# Designing an antibody Fv against a GyrI-like small molecule binding domain-containing protein from Bacillales

Target sequence: MNINIKVYLHSKGTNFLQSGSFPVVNSEFKKDPNWTAAIAAYEWIQQIKINFAASEDFRIDLVVYNDDNDITELVRLIKPSS

Starting Fv, numbered sequentially along each chain: VH: EVQLVQSGPELKKPGASVKVSCKASGYTSKRYPLNWVRQAPGQGLEWMGWIITGIGGTTYADDFKGRFVFSLDTSVSTAYLQISSLKAEDTAVYYCERRGRSDNWGQGTLVTVSS VL: DIQVTQSPSSLSASVGDRVTITCITSTDVDDFMNWYQQKPGKVPKLLISGADNLQPGVPSRFSGSGSGTDFTLTISSLQPEDVATYYCLQTYSDPFTFGQGTKVEIK

The predicted pose of the binder on its target:
């Protein structure tokens, strides 16, 4: 199944939004939907940082999936694996 | 249930300023995108930009950079649209809209700019 | 900015007719397209989010389809209460962009 994610970000003095649709494993999503979405959003945000050459003022302001599920704090808790 | 209640109609002269309010009531998260939308008489809908409540981060469409300012007063759960140096072409209904749990629109605020 | 071209600008149809409204975007917006209904003198109302997700309380005669750049709102059997102007909105990236609107009337 796919979920729709919107990330509201700040970088280089600019506020902006990125939107994406992501496949998720159905069984993982049923077990813990918010965490499954937060992992997808976190990994995507790492790609966005690279694409935007993010600066020291980079900030995650809001992350939602499927219109109204706020996972911002979950995404902020995820630590880099390396 | 979230409700958005906007301030009443305004009649202004060119060059004046106006401040439209949008008060949220009912259950709401502290952090959500609030959109502002303009509709000139007999015309279509025009997205103006958003503000993230709780944080205050803003984005404006190009036509609304400059004279249009979004702001928040979190103590009264109210967002504001301020328009400075009013022009006749600013005559429109201005809506606030939340895309949170469901689609919520304020009732609209008519701003009329007439000499 | 992503341009959204909505067609037709107006239409007139009989009760029971199938009505189709189209929005085409200048770039791929995935499925981030919403459809709104605005009845005369009323505030807009969300009908469909994410191209094809019918909102609660919206009659099942309304449906949406499409992804990428081509999107369609369909009313399978037009009713008198469907007289309104319909708008699409891409929410893929800021600035969000409305289509120009389609005025639907009963003849």

All structures and binding changes here are computed predictions, not laboratory measurements.

## Candidate 1

With heavy R31N in CDR-H1, predicted affinity falls sharply. Heavy Arg31 packs against target Leu62 and forms a salt bridge with Glu73, despite the like charge of nearby Arg76. Asparagine is shorter and neutral, which may be why no reliable binding mode emerges.

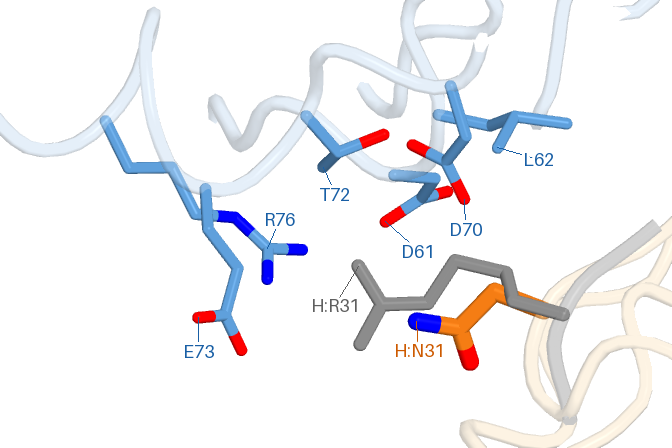
Heavy R31N near target Leu62, Glu73 and Arg76, with the old side chain gray, the new one orange and target residues blue. Throughout, dashed lines are the polar contacts of just the one model drawn; the description keeps to bonds found in a majority of the models.

## Candidate 2

Heavy G57A in CDR-H2 ranks better and becomes the parent sequence. Glycine only grazes target Asn15, and alanine also brushes Asp61. Such faint contacts hardly explain the gain, though alanine may steady the loop.

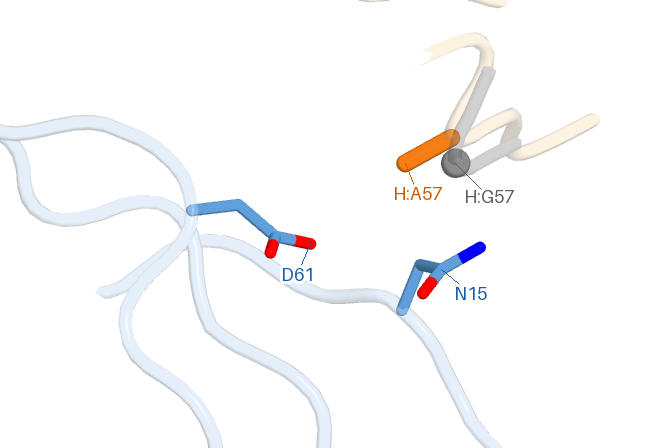
Heavy G57A beside target Asn15 and Asp61.

## Candidate 3

Heavy G100R with light D94W underperforms badly in silico. In CDR-H3, heavy Gly100 skims target Asp67 and Asp68, while in CDR-L3, light Asp94 hydrogen-bonds to the backbone of target Leu17. The variant has no dependable placement, and either bulky replacement could be responsible.

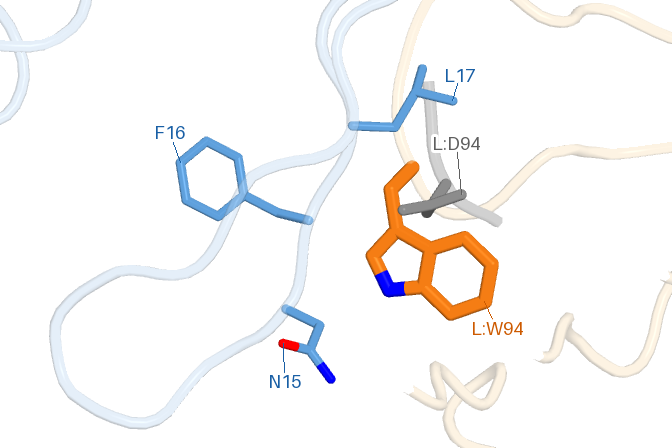
Light D94W near target Asn15, Phe16 and Leu17.

## Candidate 4

Light D94T alone also ranks far worse, leaving the complex uncertain. Threonine is neutral and branches close to the main chain, so it probably cannot reproduce the carboxylate's hydrogen bond to the backbone of target Leu17.

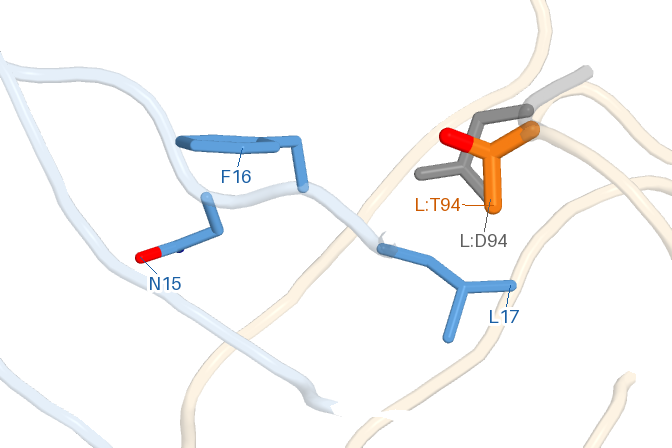
Light D94T laid onto the parent's pose, with target Asn15, Phe16 and Leu17.

## Candidate 5

Heavy R101N in CDR-H3 gives much lower predicted affinity. The arginine hydrogen-bonds to the backbone of target Asn66 and lies against Asp67. With asparagine, no convincing pose is found, suggesting that this acidic target loop suits a long, positive side chain.

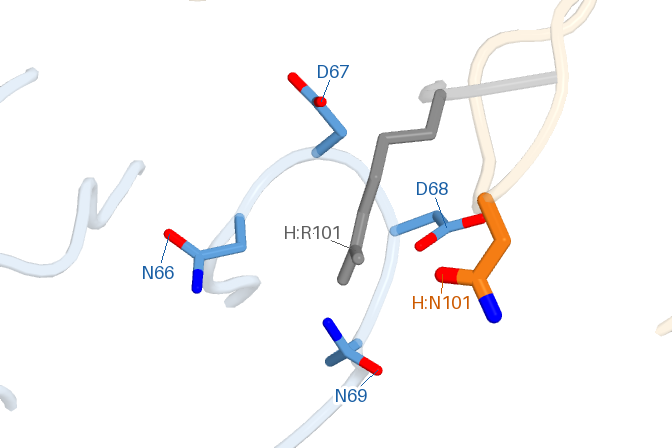
Heavy R101N laid onto the parent's pose, with target Asn66 through Asn69.

## Candidate 6

Under light F32N and light Y92T, the modelled interface deteriorates markedly. In CDR-L1, light Phe32 covers target Asn4, Lys6, Ser19 and Gly20, whereas asparagine hydrogen-bonds to Asn4 and Ser19. In CDR-L3, threonine keeps a backbone bond to target Ser19 but loses the tyrosine's packing. Light Asp31 also releases target Asn4. The new polar contacts apparently cannot replace the aromatic surface lost by the pair.

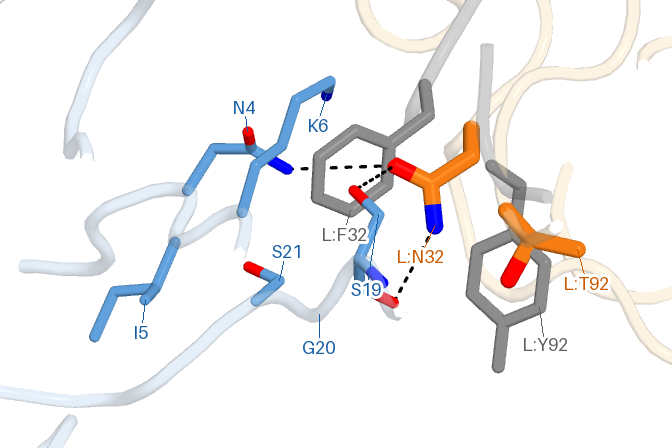
Light F32N and Y92T near target Asn4, Lys6, Ser19 and Gly20.

## Candidate 7

Light F32L ranks well below the parent sequence. Leucine still packs on target Asn4 and Ser19 but no longer on Lys6 or Gly20. Hydrophobicity alone seems insufficient, as a broad, flat ring spans these strands better.

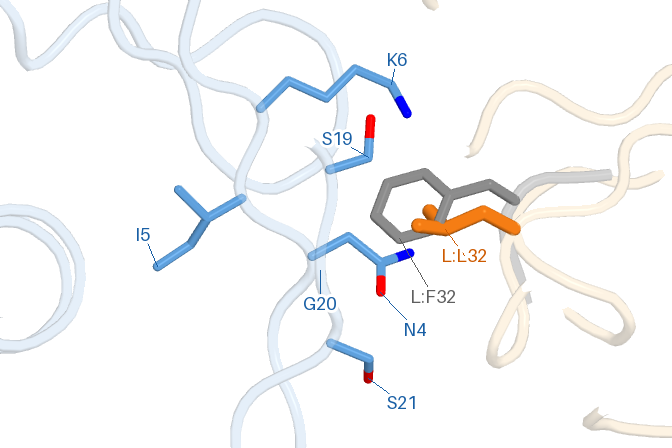
Light F32L near target Asn4, Lys6, Ser19 and Gly20.

## Candidate 8

Heavy P33V with light D31N raises predicted affinity, and both carry forward. In CDR-H1, valine retains proline's packing on target Tyr8 but gives up Leu62. In CDR-L1, asparagine preserves the hydrogen bond to target Asn4 without the charge. Heavy Arg31 trades a bond to the backbone of target Asp61 for a salt bridge with Asp70 and packing on Thr72. That shift may help, but neither swap can be credited separately.

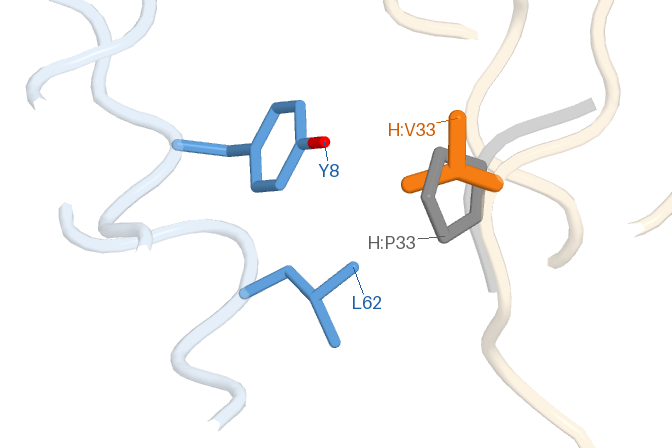
Heavy P33V beside target Tyr8 and Leu62.

## Candidate 9

Heavy R31D plus heavy V33Y ranks far worse, with no trustworthy pose. Aspartate puts negative charge where arginine pairs with target Asp70 and Glu73, and tyrosine adds bulk where valine meets target Tyr8. Repulsion would fit the earlier sensitivity of heavy position 31, though crowding could contribute.

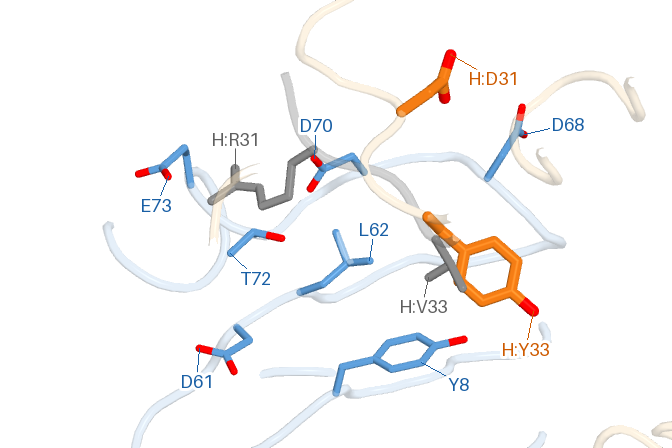
Heavy R31D and V33Y laid onto the parent's pose, with target Tyr8, Asp70 and Glu73.

## Candidate 10

Predicted affinity falls steeply with heavy A57Y and heavy R101Y. In this parent sequence, heavy Ala57 sits lightly against target Asn15 and Asp61, and heavy Arg101 hydrogen-bonds to target Asp68 and Asn69. The variant cannot be placed reliably. Losing the arginine may suffice, as in candidate 5, so the effect of tyrosine at heavy position 57 remains unclear.

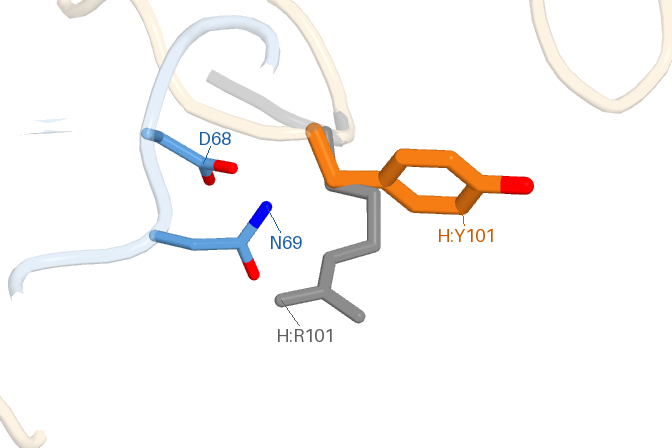
Heavy R101Y laid onto the parent's pose, with target Asp68 and Asn69.

## Candidate 11

Heavy Y32H with light F32L underperforms by a wide margin in silico. Neither residue at heavy position 32, in CDR-H1, contacts the target consistently, while the leucine again leaves target Lys6 and Gly20 uncovered. Light Asp30 picks up target Ser21, and heavy Arg31 loses target Asp70. Given candidate 7, the leucine is the likelier cause.

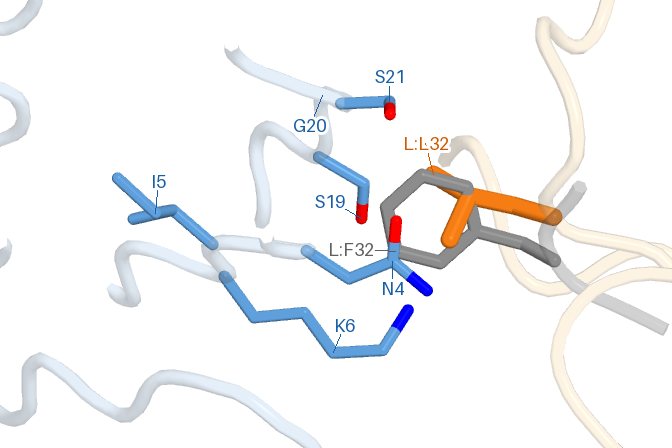
Light F32L with target Asn4, Lys6, Ser19, Gly20 and Ser21.

## Candidate 12

Heavy T58L in CDR-H2 leaves predicted affinity essentially unchanged and is not kept. Both residues hydrogen-bond to target Asn15 through their own backbone, which probably explains the tolerance. Heavy Arg31 loses its salt bridges to target Asp70 and Glu73 while regaining the Asp61 backbone, so its exact partners seem negotiable.

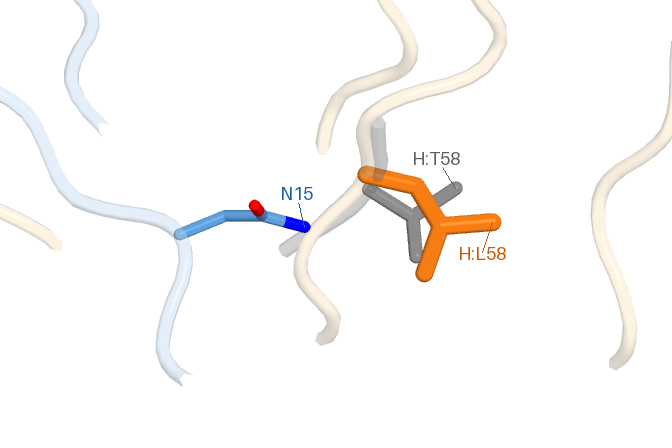
Heavy T58L beside target Asn15.

## Candidate 13

Light T91I and light D94E, both in CDR-L3, together rank worse. Isoleucine keeps the backbone bond to target Lys6 but replaces threonine's side-chain hydrogen bond with packing. Light Asp94 makes only glancing contact in this parent sequence, whereas glutamate packs on target Phe16 and Leu17 and bonds to the latter's backbone. Heavy Arg31 also leaves target Asp70 and Thr72. Depriving the lysine of a polar partner may outweigh the added contacts, though the swaps are not separated.

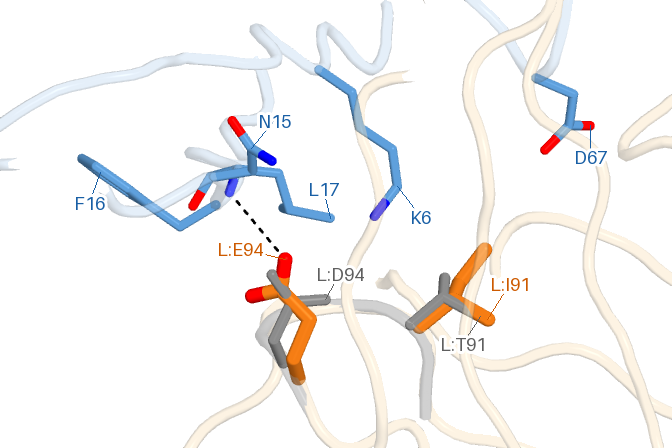
Light T91I and D94E near target Lys6, Phe16 and Leu17.

## Candidate 14

The modelled interface deteriorates greatly with heavy I55F and light N31F. At heavy position 55 in CDR-H2, phenylalanine rests on target Asp61 as isoleucine does. At light position 31, the ring forfeits the hydrogen bond to target Asn4 and merely brushes Ser21. That lost bond is the more evident suspect, but either swap could contribute.

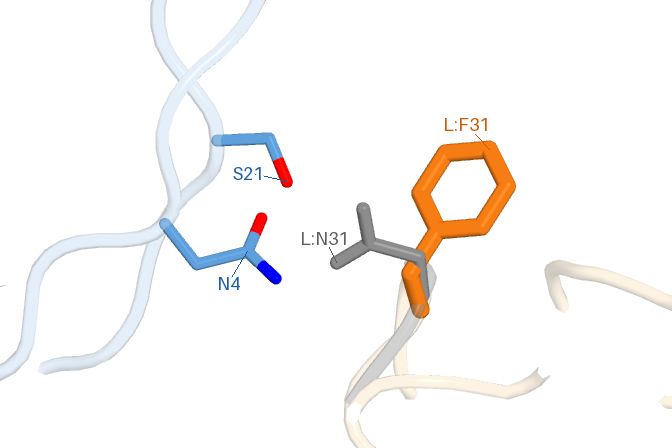
Light N31F near target Asn4 and Ser21.

## Candidate 15

Heavy T58S with light T91D outperforms the parent sequence in silico, and both are kept. Serine maintains the backbone bond to target Asn15. Aspartate exchanges threonine's hydrogen bonds with target Lys6 for packing and a salt bridge, despite lying near target Asp67. Charge pairing plausibly drives the gain, although serine's share is not isolated.

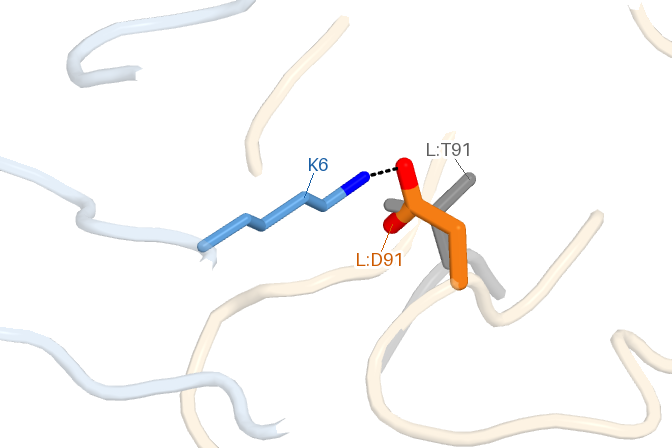
Light T91D beside target Lys6.

## What this target wants

Candidate 15 is the best design and ranks far above the start, with a confidently modelled interface. It carries heavy P33V, G57A and T58S, and light D31N and T91D.

Final sequence: VH: EVQLVQSGPELKKPGASVKVSCKASGYTSKRYVLNWVRQAPGQGLEWMGWIITGIGASTYADDFKGRFVFSLDTSVSTAYLQISSLKAEDTAVYYCERRGRSDNWGQGTLVTVSS VL: DIQVTQSPSSLSASVGDRVTITCITSTDVDNFMNWYQQKPGKVPKLLISGADNLQPGVPSRFSGSGSGTDFTLTISSLQPEDVATYYCLQDYSDPFTFGQGTKVEIK

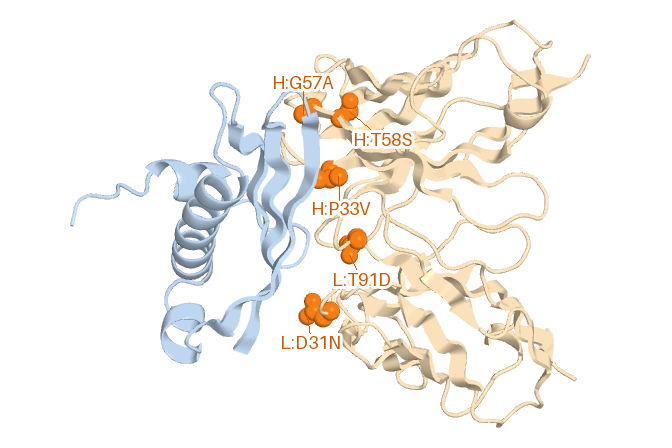
The final complex, with the target pale blue, the binder pale orange and side chains that differ from the start as orange spheres.

On the light chain, the predictions favor phenylalanine at 32 across the target's strands, a hydrogen-bonding side chain at 31 for target Asn4, and aspartate at 94 by the backbone of target Leu17. Aspartate at 91, facing target Lys6, is favored as part of a pair of swaps.

On the heavy chain, they favor arginine at 31 near target Asp70 and Glu73, and at 101, although its contacts with the acidic loop vary between models. Alanine suits 57, valine is accommodated at 33, and 58 is permissive. Heavy Trp50 and Ile52 on target Tyr8, and light Phe96 on target Leu17, provide packing but remain untested.

The predictions argue against removing either arginine, shrinking light Phe32, or replacing the polar residues at light 31, 91 and 94 with hydrophobic ones, though that last warning rests on paired swaps.